The target is an aminotransferase class I/II-fold pyridoxal phosphate-dependent enzyme from Clostridium innocuum, or possibly one domain of it: MDGGEGLAEGFEPLHQCQQKTAQHYLKTQLPELHAVESQATYLLWIDCHVLHPFVDQFCDFLHKEHGLLVSKGSAYGKSGEDFIRINIACPNALMRTGLKRLSKGYRAFTKQFSECR

The starting design was a 63-residue minibinder: MSDEERYKRMLLAAGFSEEEAEEGARELKEALDSGNFEMFKRVMKKYPGLFPLLLADRAAAAN

Folding the sequences together gives this model.
């Protein structure tokens, strides 16, 4: 197995396209969260600092209430505590479903803070 | 300026009285510093309009 450049040539171009699609979705549909710009990766890192210090609670909420499992950035130390990570090495339709769950989950999570009556 | 002063300014901008803003700023600071999610939810419910301002302030600090 070519251990460096080639992480399967087809995967690299596909993930770059999915990266751009996911970043566009977040920018237009969920601008409060910021995708970390990265090329040639199948992992999407998302800055959730607007929810600090409750990003882990957000992750738990996504899993429990919206069936979306994301990686807690806090697992990578204190510098990651405001980030989450999503694996986008999956079919485009599944990625889009996950992004919609993320957006819906974020809106439901923050609705607990945004009662306007 | 201190975090508490920033929170007080947000509460004043949301239309709360000086006294309410002072109390709410202390409550918000404690909830955030302690990581007490239940307290944070209570603070946001007690002070409608605060969360959008906190969100906007954090978004401005991102750059």
């Amino acid at each position: 197995m070519d251990g460096g450049e080639g992480l399967a040539e087809g995967f690299e171009p596909l993930h770059q396209c999915q990266q751009k699609t996911a970043q566009h979705y977040l920018k237009t549909q969920l601008p409060e969260l910021h995708a970390v710009e990265s090329q040639a990766t199948y992992l999407l890192w998302i800055d959730c600092h607007v929810l600090h210090p409750f990003v882990d609670q957000f992750c738990d909420f996504l899993h429990k209430e919206h069936g979306l499992l994301v990686s807690k950035g806090s697992a990578y130390g204190k510098s990651g505590e405001d980030f989450i990570r999503i694996n986008i090495a999956c079919p485009n339709a599944l990625m889009r479903t996950g992004l919609k769950r993320l957006s819906k989950g974020y809106r439901a999570f923050t609705k607990q803070f945004s009662e306007c009556r | 300026m201190s975090d508490e002063e920033r929170y007080k300014r947000m509460l004043l901008a949301a239309g709360f009285s000086e006294e309410e803003a002072e109390e709410g700023a202390r409550e918000l600071k404690e909830a955030l510093d302690s990581g007490n999610f239940e307290m944070f939810k209570r603070v946001m419910k007690k002070y409608p309009g605060l969360f959008p301002l906190l969100l906007a302030d954090r978004a401005a600090a991102a750059n």

The binder's third helix lay against an aromatic patch formed by target Phe54, Phe109 and Phe113, while its fourth helix reached target Val50 and the backbone around it. All structures and outcomes here were computed, with no laboratory measurement behind them.

Each trial modified the parent sequence, meaning the best design so far, and substitutions were carried forward only when predicted binding improved.

Trial 1 paired Phe37Ile with Lys41Phe. In the binder's third helix, Phe37 touched target Phe54, Gln57, Phe109 and Phe113, and Lys41 lay against target Gln112 and Phe113. The change was neutral for predicted binding. Both new side chains kept the same partners, suggesting that neither an aromatic ring at 37 nor a charge at 41 was essential.

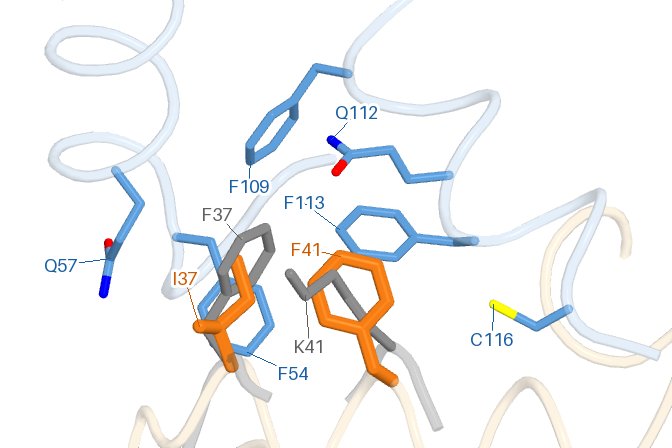
Phe37Ile and Lys41Phe, with old side chains gray, new ones orange, and target residues including Phe54 and Phe113 blue. Each close-up shows one of several predicted models, with close polar atoms joined by dashes; the text goes by what most predictions agree on, which may be fewer bonds.

Trial 2 made Phe40Glu and Leu55Ile. Binder Phe40 rested on target Phe54 and Phe113, and Leu55 on target Val50. Against the parent sequence, the variant lost heavily on predicted affinity. It could not be placed reliably on the target, plausibly because burying a carboxylate among aromatic rings is costly, though the isoleucine may have contributed.

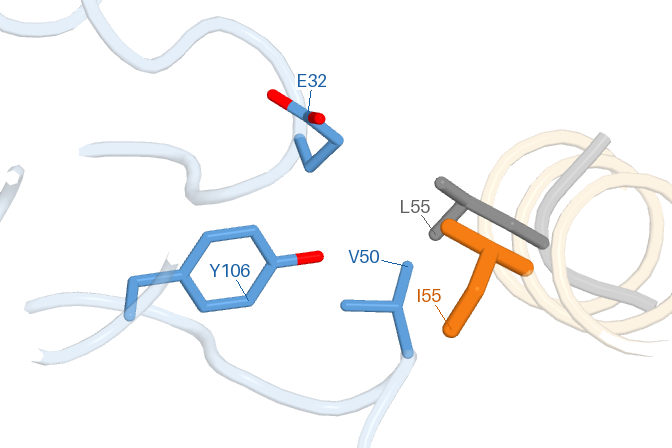
Leu55Ile, laid onto the earlier pose, with target Glu32, Val50 and Tyr106.

Let's talk about Phe40Leu, trial 3, which replaced that same ring with a smaller hydrophobic group. It hurt predicted binding. Leucine still reached target Phe54 but lost target Phe113, while binder Pro52 picked up target Ser114. Greasiness alone was apparently not enough at 40.

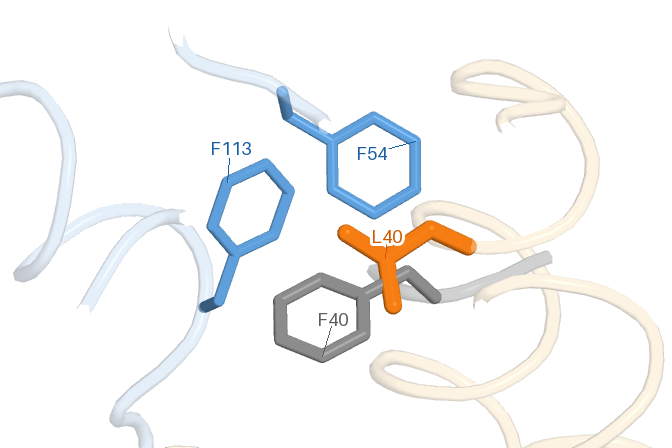
Phe40Leu with target Phe54 and Phe113.

Trial 4 combined Met44Tyr and Pro48Lys. Binder Met44 sat on target Phe113, and Pro48, in a loop, grazed target Glu115. Here's what the pair did: it sharply lowered predicted affinity. Yet the tyrosine kept target Phe113 and hydrogen-bonded to the backbone of target Gln112, and the lysine reached target Cys116 and Arg117. These contacts don't explain the loss.

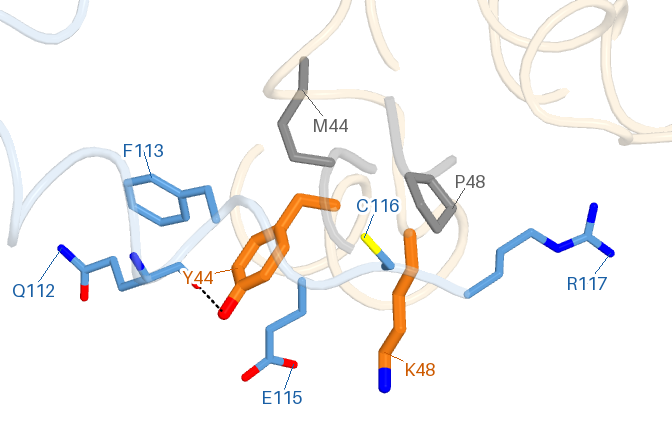
Met44Tyr and Pro48Lys with target Gln112, Phe113, Cys116 and Arg117.

Trial 5 introduced Leu32Arg and Lys41Leu. Binder Leu32 brushed target His52, Pro53 and Phe54, while Lys41 met target Gln112 and Phe113. The change badly hurt modelled binding. Leu41 kept those partners, but Arg32 bonded to the backbone of target His52, the binder shifted, and its Arg58 lost hydrogen bonds to target Val50 and His52. The new arginine may have displaced the existing one.

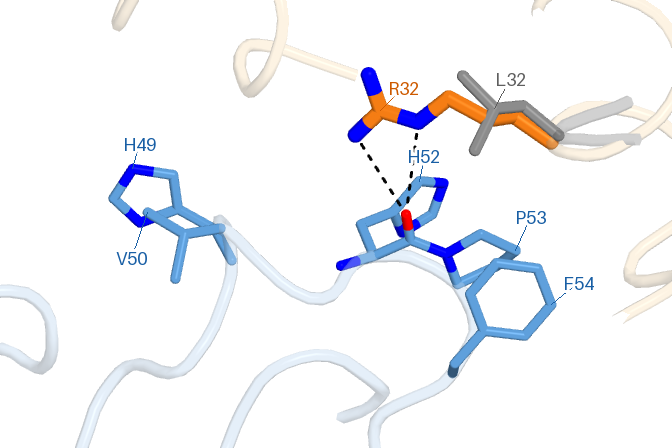
Leu32Arg with target Val50, His52, Pro53 and Phe54.

Trial 6 made Phe37His and Met44Ala, at two binder positions covering the target's aromatic patch. Against the parent sequence, this variant lost by a wide margin on computed affinity. No dependable pose emerged. A more polar ring and a much shorter side chain probably removed too much hydrophobic surface between them.

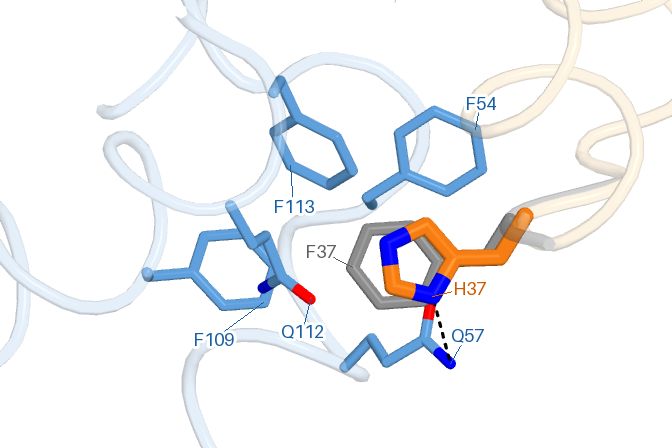
Phe37His with target Phe54, Gln57, Phe109 and Phe113.

Consider Gly35Leu, trial 7, at a binder loop residue that skimmed target Pro53 and Phe54. It hurt predicted binding, even though both the new leucine and binder Leu32 settled against target Pro53. Perhaps the loop needed glycine's backbone freedom more than extra packing.

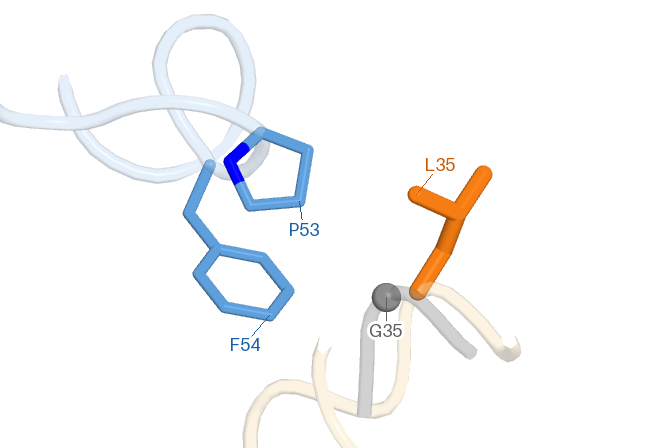
Gly35Leu with target Pro53 and Phe54.

Trial 8 joined Phe40Tyr to Arg58Gln. Binder Phe40 faced the aromatic patch, and Arg58 hydrogen-bonded to the backbone of target His49, Val50 and His52. Here's what that did: expected affinity fell steeply. The binder's placement became uncertain. Glutamine lacks arginine's reach and tyrosine brings a hydroxyl to a greasy surface, so either could have been responsible.

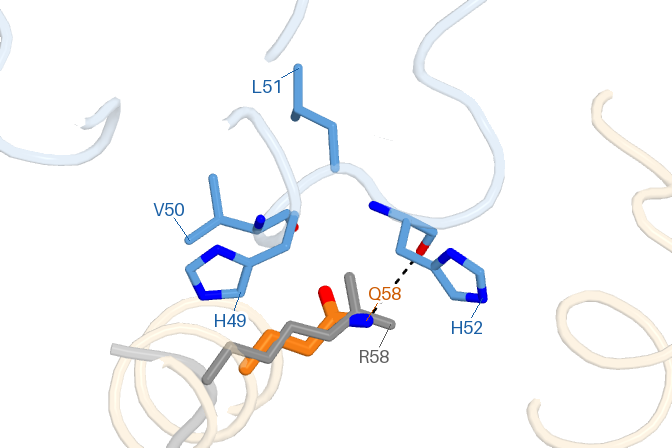
Arg58Gln with target His49, Val50, Leu51 and His52.

Trial 9 tested Leu32Ile and Phe51Leu. Binder Leu32 lightly touched the loop around target Pro53, and Phe51 leaned on target Thr110 and Phe113. The change was neutral for modelled binding. Isoleucine packed against target Pro53 and leucine kept the old ring's partners, so position 51 seemed not to require an aromatic.

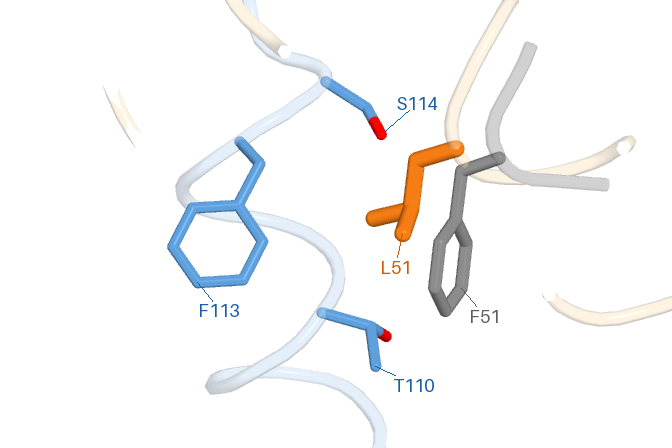
Phe51Leu with target Thr110, Phe113 and Ser114.

Trial 10 made Ala62Tyr near the end of the binder's fourth helix, where alanine had no lasting contact with the target. Against the parent sequence, the variant won on predicted affinity and was carried forward. Tyrosine reached target His34, Asp47 and His49, probably extending the interface across a gap that alanine could not span.

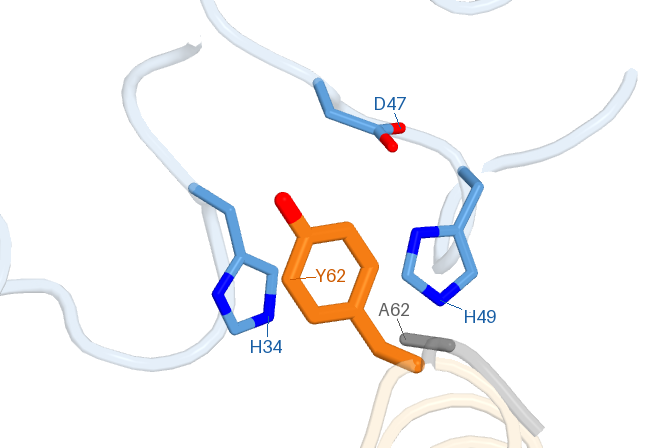
Ala62Tyr with target His34, Asp47 and His49.

Let's turn to Phe16Leu and Arg58Ser, trial 11. Binder Phe16 had no regular target partner, whereas Arg58 bonded to the backbone of target Val50 and His52. The pair greatly hurt predicted binding. Leu16 stayed unengaged and Ser58 lost those bonds, although binder Tyr62 gained one to target Asp47. Shortening the arginine was the likelier cause.

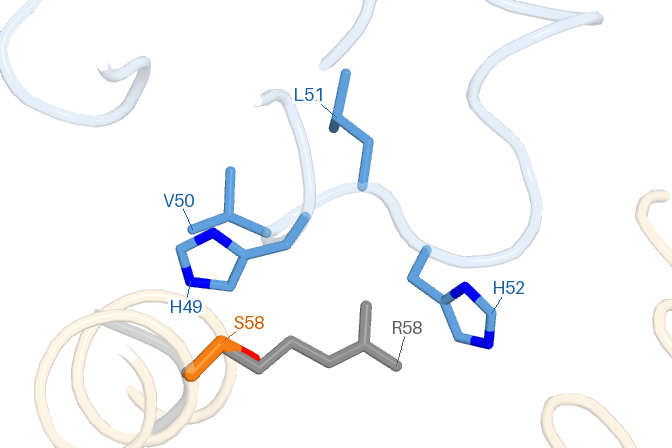
Arg58Ser with target His49, Val50 and His52.

Trial 12 combined Ala14Val, at a binder position without a steady contact, and Tyr62Arg, replacing the ring beside target His34, Asp47 and His49. Here's what they did: predicted affinity stayed about the same. Valine found no partner, and arginine kept only target His34. Another long side chain could apparently stand in at 62.

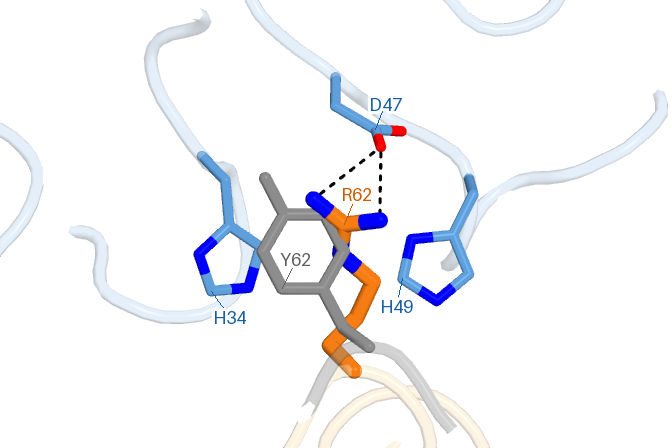
Tyr62Arg with target His34, Asp47 and His49.

Trial 13 made Phe37Tyr and Phe51Met. Binder Phe37 covered the aromatic patch and target Gln57, while Phe51 met target Thr110 and Phe113. The change helped predicted binding, and both substitutions entered the parent sequence. Tyr37 gave up target Phe113, and Met51 kept its predecessor's partners. Elsewhere, binder Leu55 gained target Thr110 and binder Tyr62 bonded to target Asp47, hinting that the fourth helix sat more snugly.

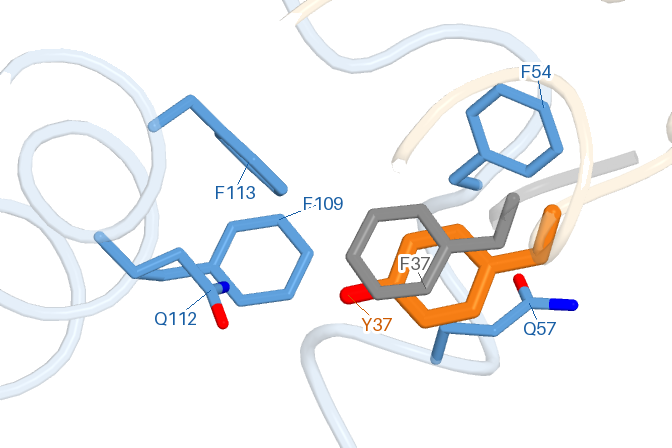
Phe37Tyr with target Phe54, Gln57, Phe109 and Phe113.

Trial 14 paired Leu55Phe with Arg58Asn. Binder Leu55 touched target Val50 and Thr110, and Arg58 held the neighboring target backbone. Against the parent sequence, the variant lost severely on computed affinity. It had no convincing bound arrangement. Asparagine may have been too short to supply arginine's hydrogen bonds, though this trial alone could not separate the substitutions.

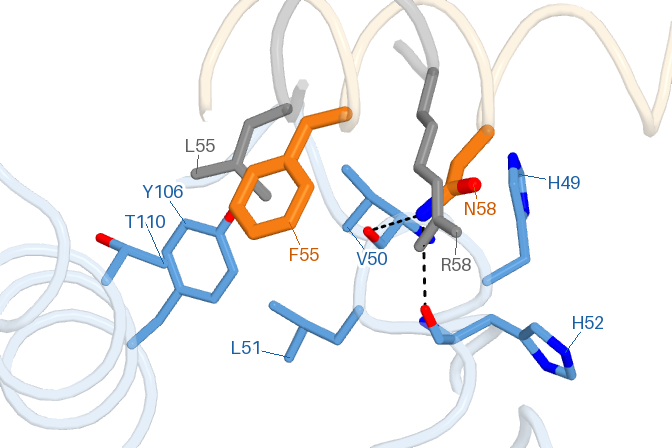
Leu55Phe and Arg58Asn with target Val50, His52 and Thr110.

Let's look at Tyr37Trp and Lys41Trp, trial 15. Binder Tyr37 met target Phe54, Gln57 and Phe109, and Lys41 met target Phe113. The pair hurt modelled binding badly. The tryptophans kept those partners and added others, and binder Lys45 bonded to the backbone of target Gln112. The contacts leave the loss unexplained, though two bulky rings a helical turn apart may have crowded each other.

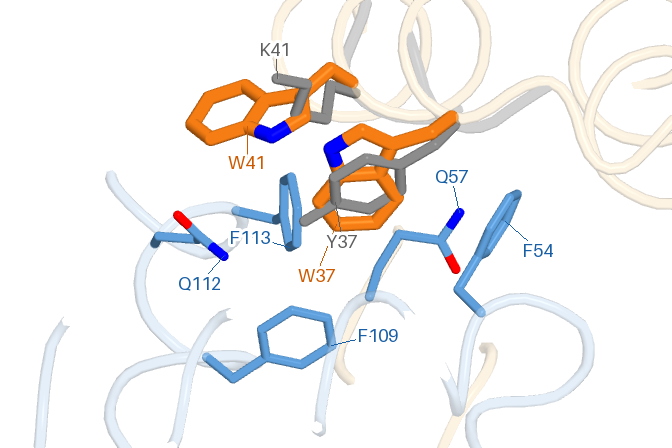
Tyr37Trp and Lys41Trp with target Phe54, Phe109, Gln112 and Phe113.

Trial 16 introduced Asn36Met and Tyr62Gln. Binder Asn36 grazed target Phe54, while Tyr62 rested on target His34 and bonded to target Asp47. Here's what followed: predicted affinity dropped sharply. Met36 only brushed target Gln57 and Asp60, and Gln62 scarcely reached target His52. The binder shifted, pulling its Tyr37 off target Phe54 and Gln57 and its Leu55 off target Val50. Those losses probably outweighed new contacts from binder Ala31 and Leu32.

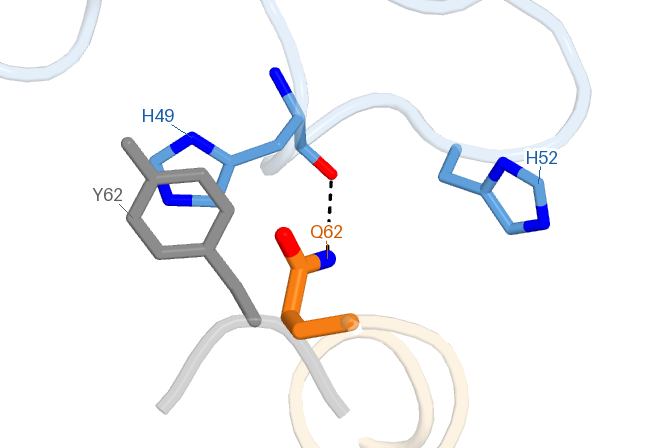
Tyr62Gln with target His49 and His52, the old binder laid onto the new pose.

Trial 17 made Asn36His and Tyr37Phe, at binder neighbors that respectively skimmed and pressed against target Phe54. The change was neutral for predicted binding. Histidine stayed peripheral, and phenylalanine regained target Phe113. This suggested that the hydroxyl at 37 mattered little, although the histidine clouded the comparison.

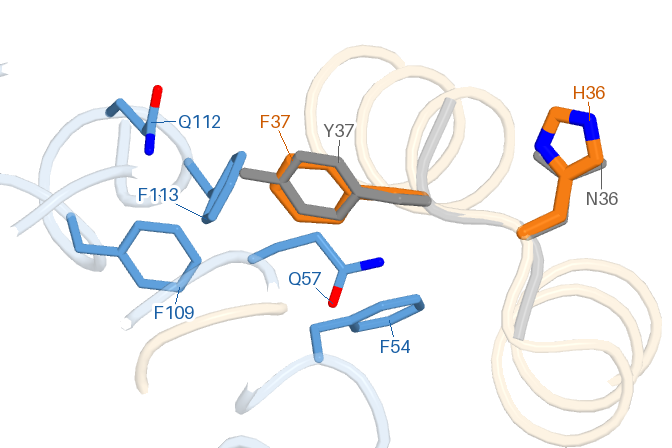
Asn36His and Tyr37Phe with target Phe54, Gln57 and Phe113.

Trial 18 combined Met51Ala and Arg58Glu. Binder Met51 lay on target Thr110 and Phe113, and Arg58 bonded to the backbone of target Val50 and His52. Against the parent sequence, the variant lost heavily on expected affinity. Its position on the target was unresolved. Alanine offers little packing and glutamate cannot donate hydrogen bonds to backbone carbonyls, so both may have hurt.

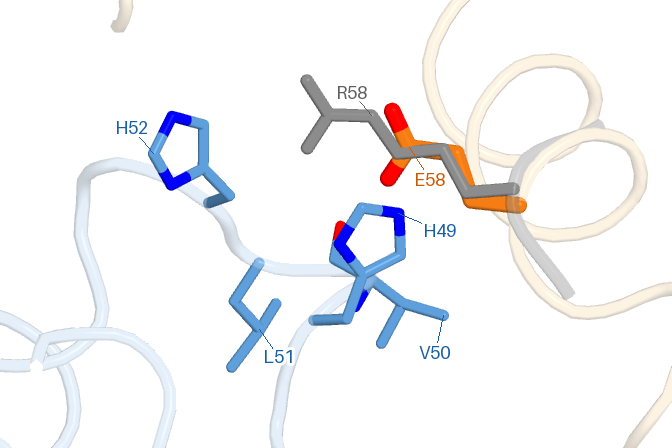
Arg58Glu, laid onto the earlier pose, with target His49, Val50 and His52.

Let's talk about Leu11Thr and Leu55Phe, trial 19. Leu11, in the binder's first helix, had no persistent target contact, while Leu55 touched target Val50 and Thr110. The pair helped predicted binding and was kept. Thr11 remained unengaged, but Phe55 added target Leu51. Binder Met51 reached target Phe109, and binder Lys45 and Gly49 engaged target Phe113, although Arg58 and Tyr62 each shed some packing. The larger ring plausibly filled the interface better, but an indirect effect of threonine remained possible. The result also pointed to Arg58Asn as the likelier problem in trial 14.

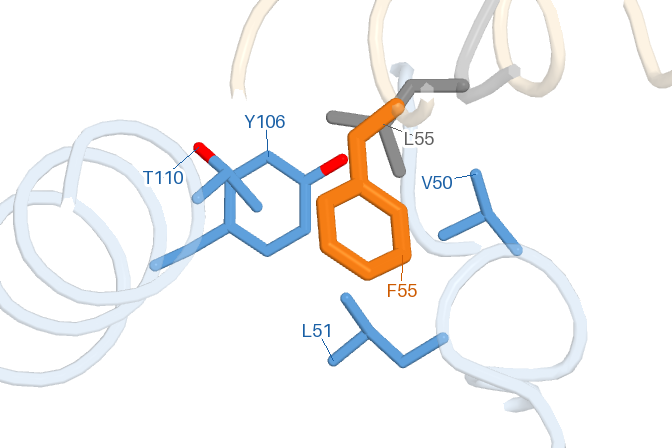
Leu55Phe with target Val50, Leu51, Tyr106 and Thr110.

The best design overall carried Leu11Thr, Phe37Tyr, Phe51Met, Leu55Phe and Ala62Tyr. Its interface was confidently modelled, and its predicted binding was far better than the starting design's.

Its sequence was: MSDEERYKRMTLAAGFSEEEAEEGARELKEALDSGNYEMFKRVMKKYPGLMPLLFADRAAAYN

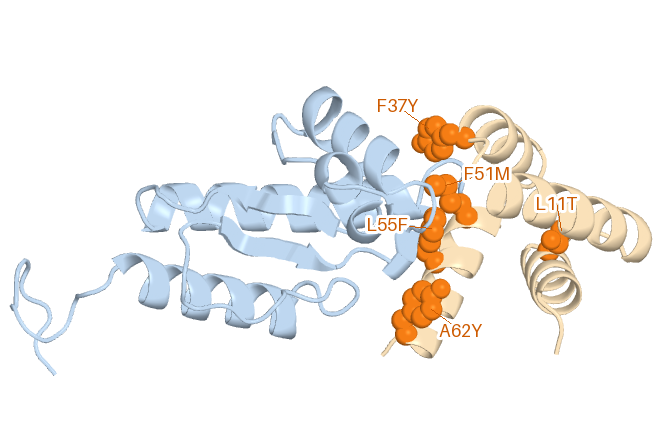
The final complex, with the target pale blue, the binder pale orange, and side chains that differ from the start as orange spheres.

The predictions favor a binder that covers target Phe54, Phe109 and Phe113 with hydrophobic side chains. That means phenylalanine at binder position 40, tyrosine or phenylalanine at 37 (isoleucine also appeared tolerable), and methionine at 44 and 51, with some latitude at 51. Farther along the fourth helix, they favor phenylalanine at 55 against target Val50 and Leu51, arginine at 58 to hydrogen-bond to the target backbone, and a large residue such as tyrosine at 62 near target His34 and His49.

They argue against shrinking binder Phe40 to leucine or putting leucine in place of loop Gly35. Every variant that replaced binder Arg58 also fared far worse, though each carried a second substitution. With that same caveat, the predictions discourage polar groups at 40, a competing arginine at 32, and tryptophans together at 37 and 41.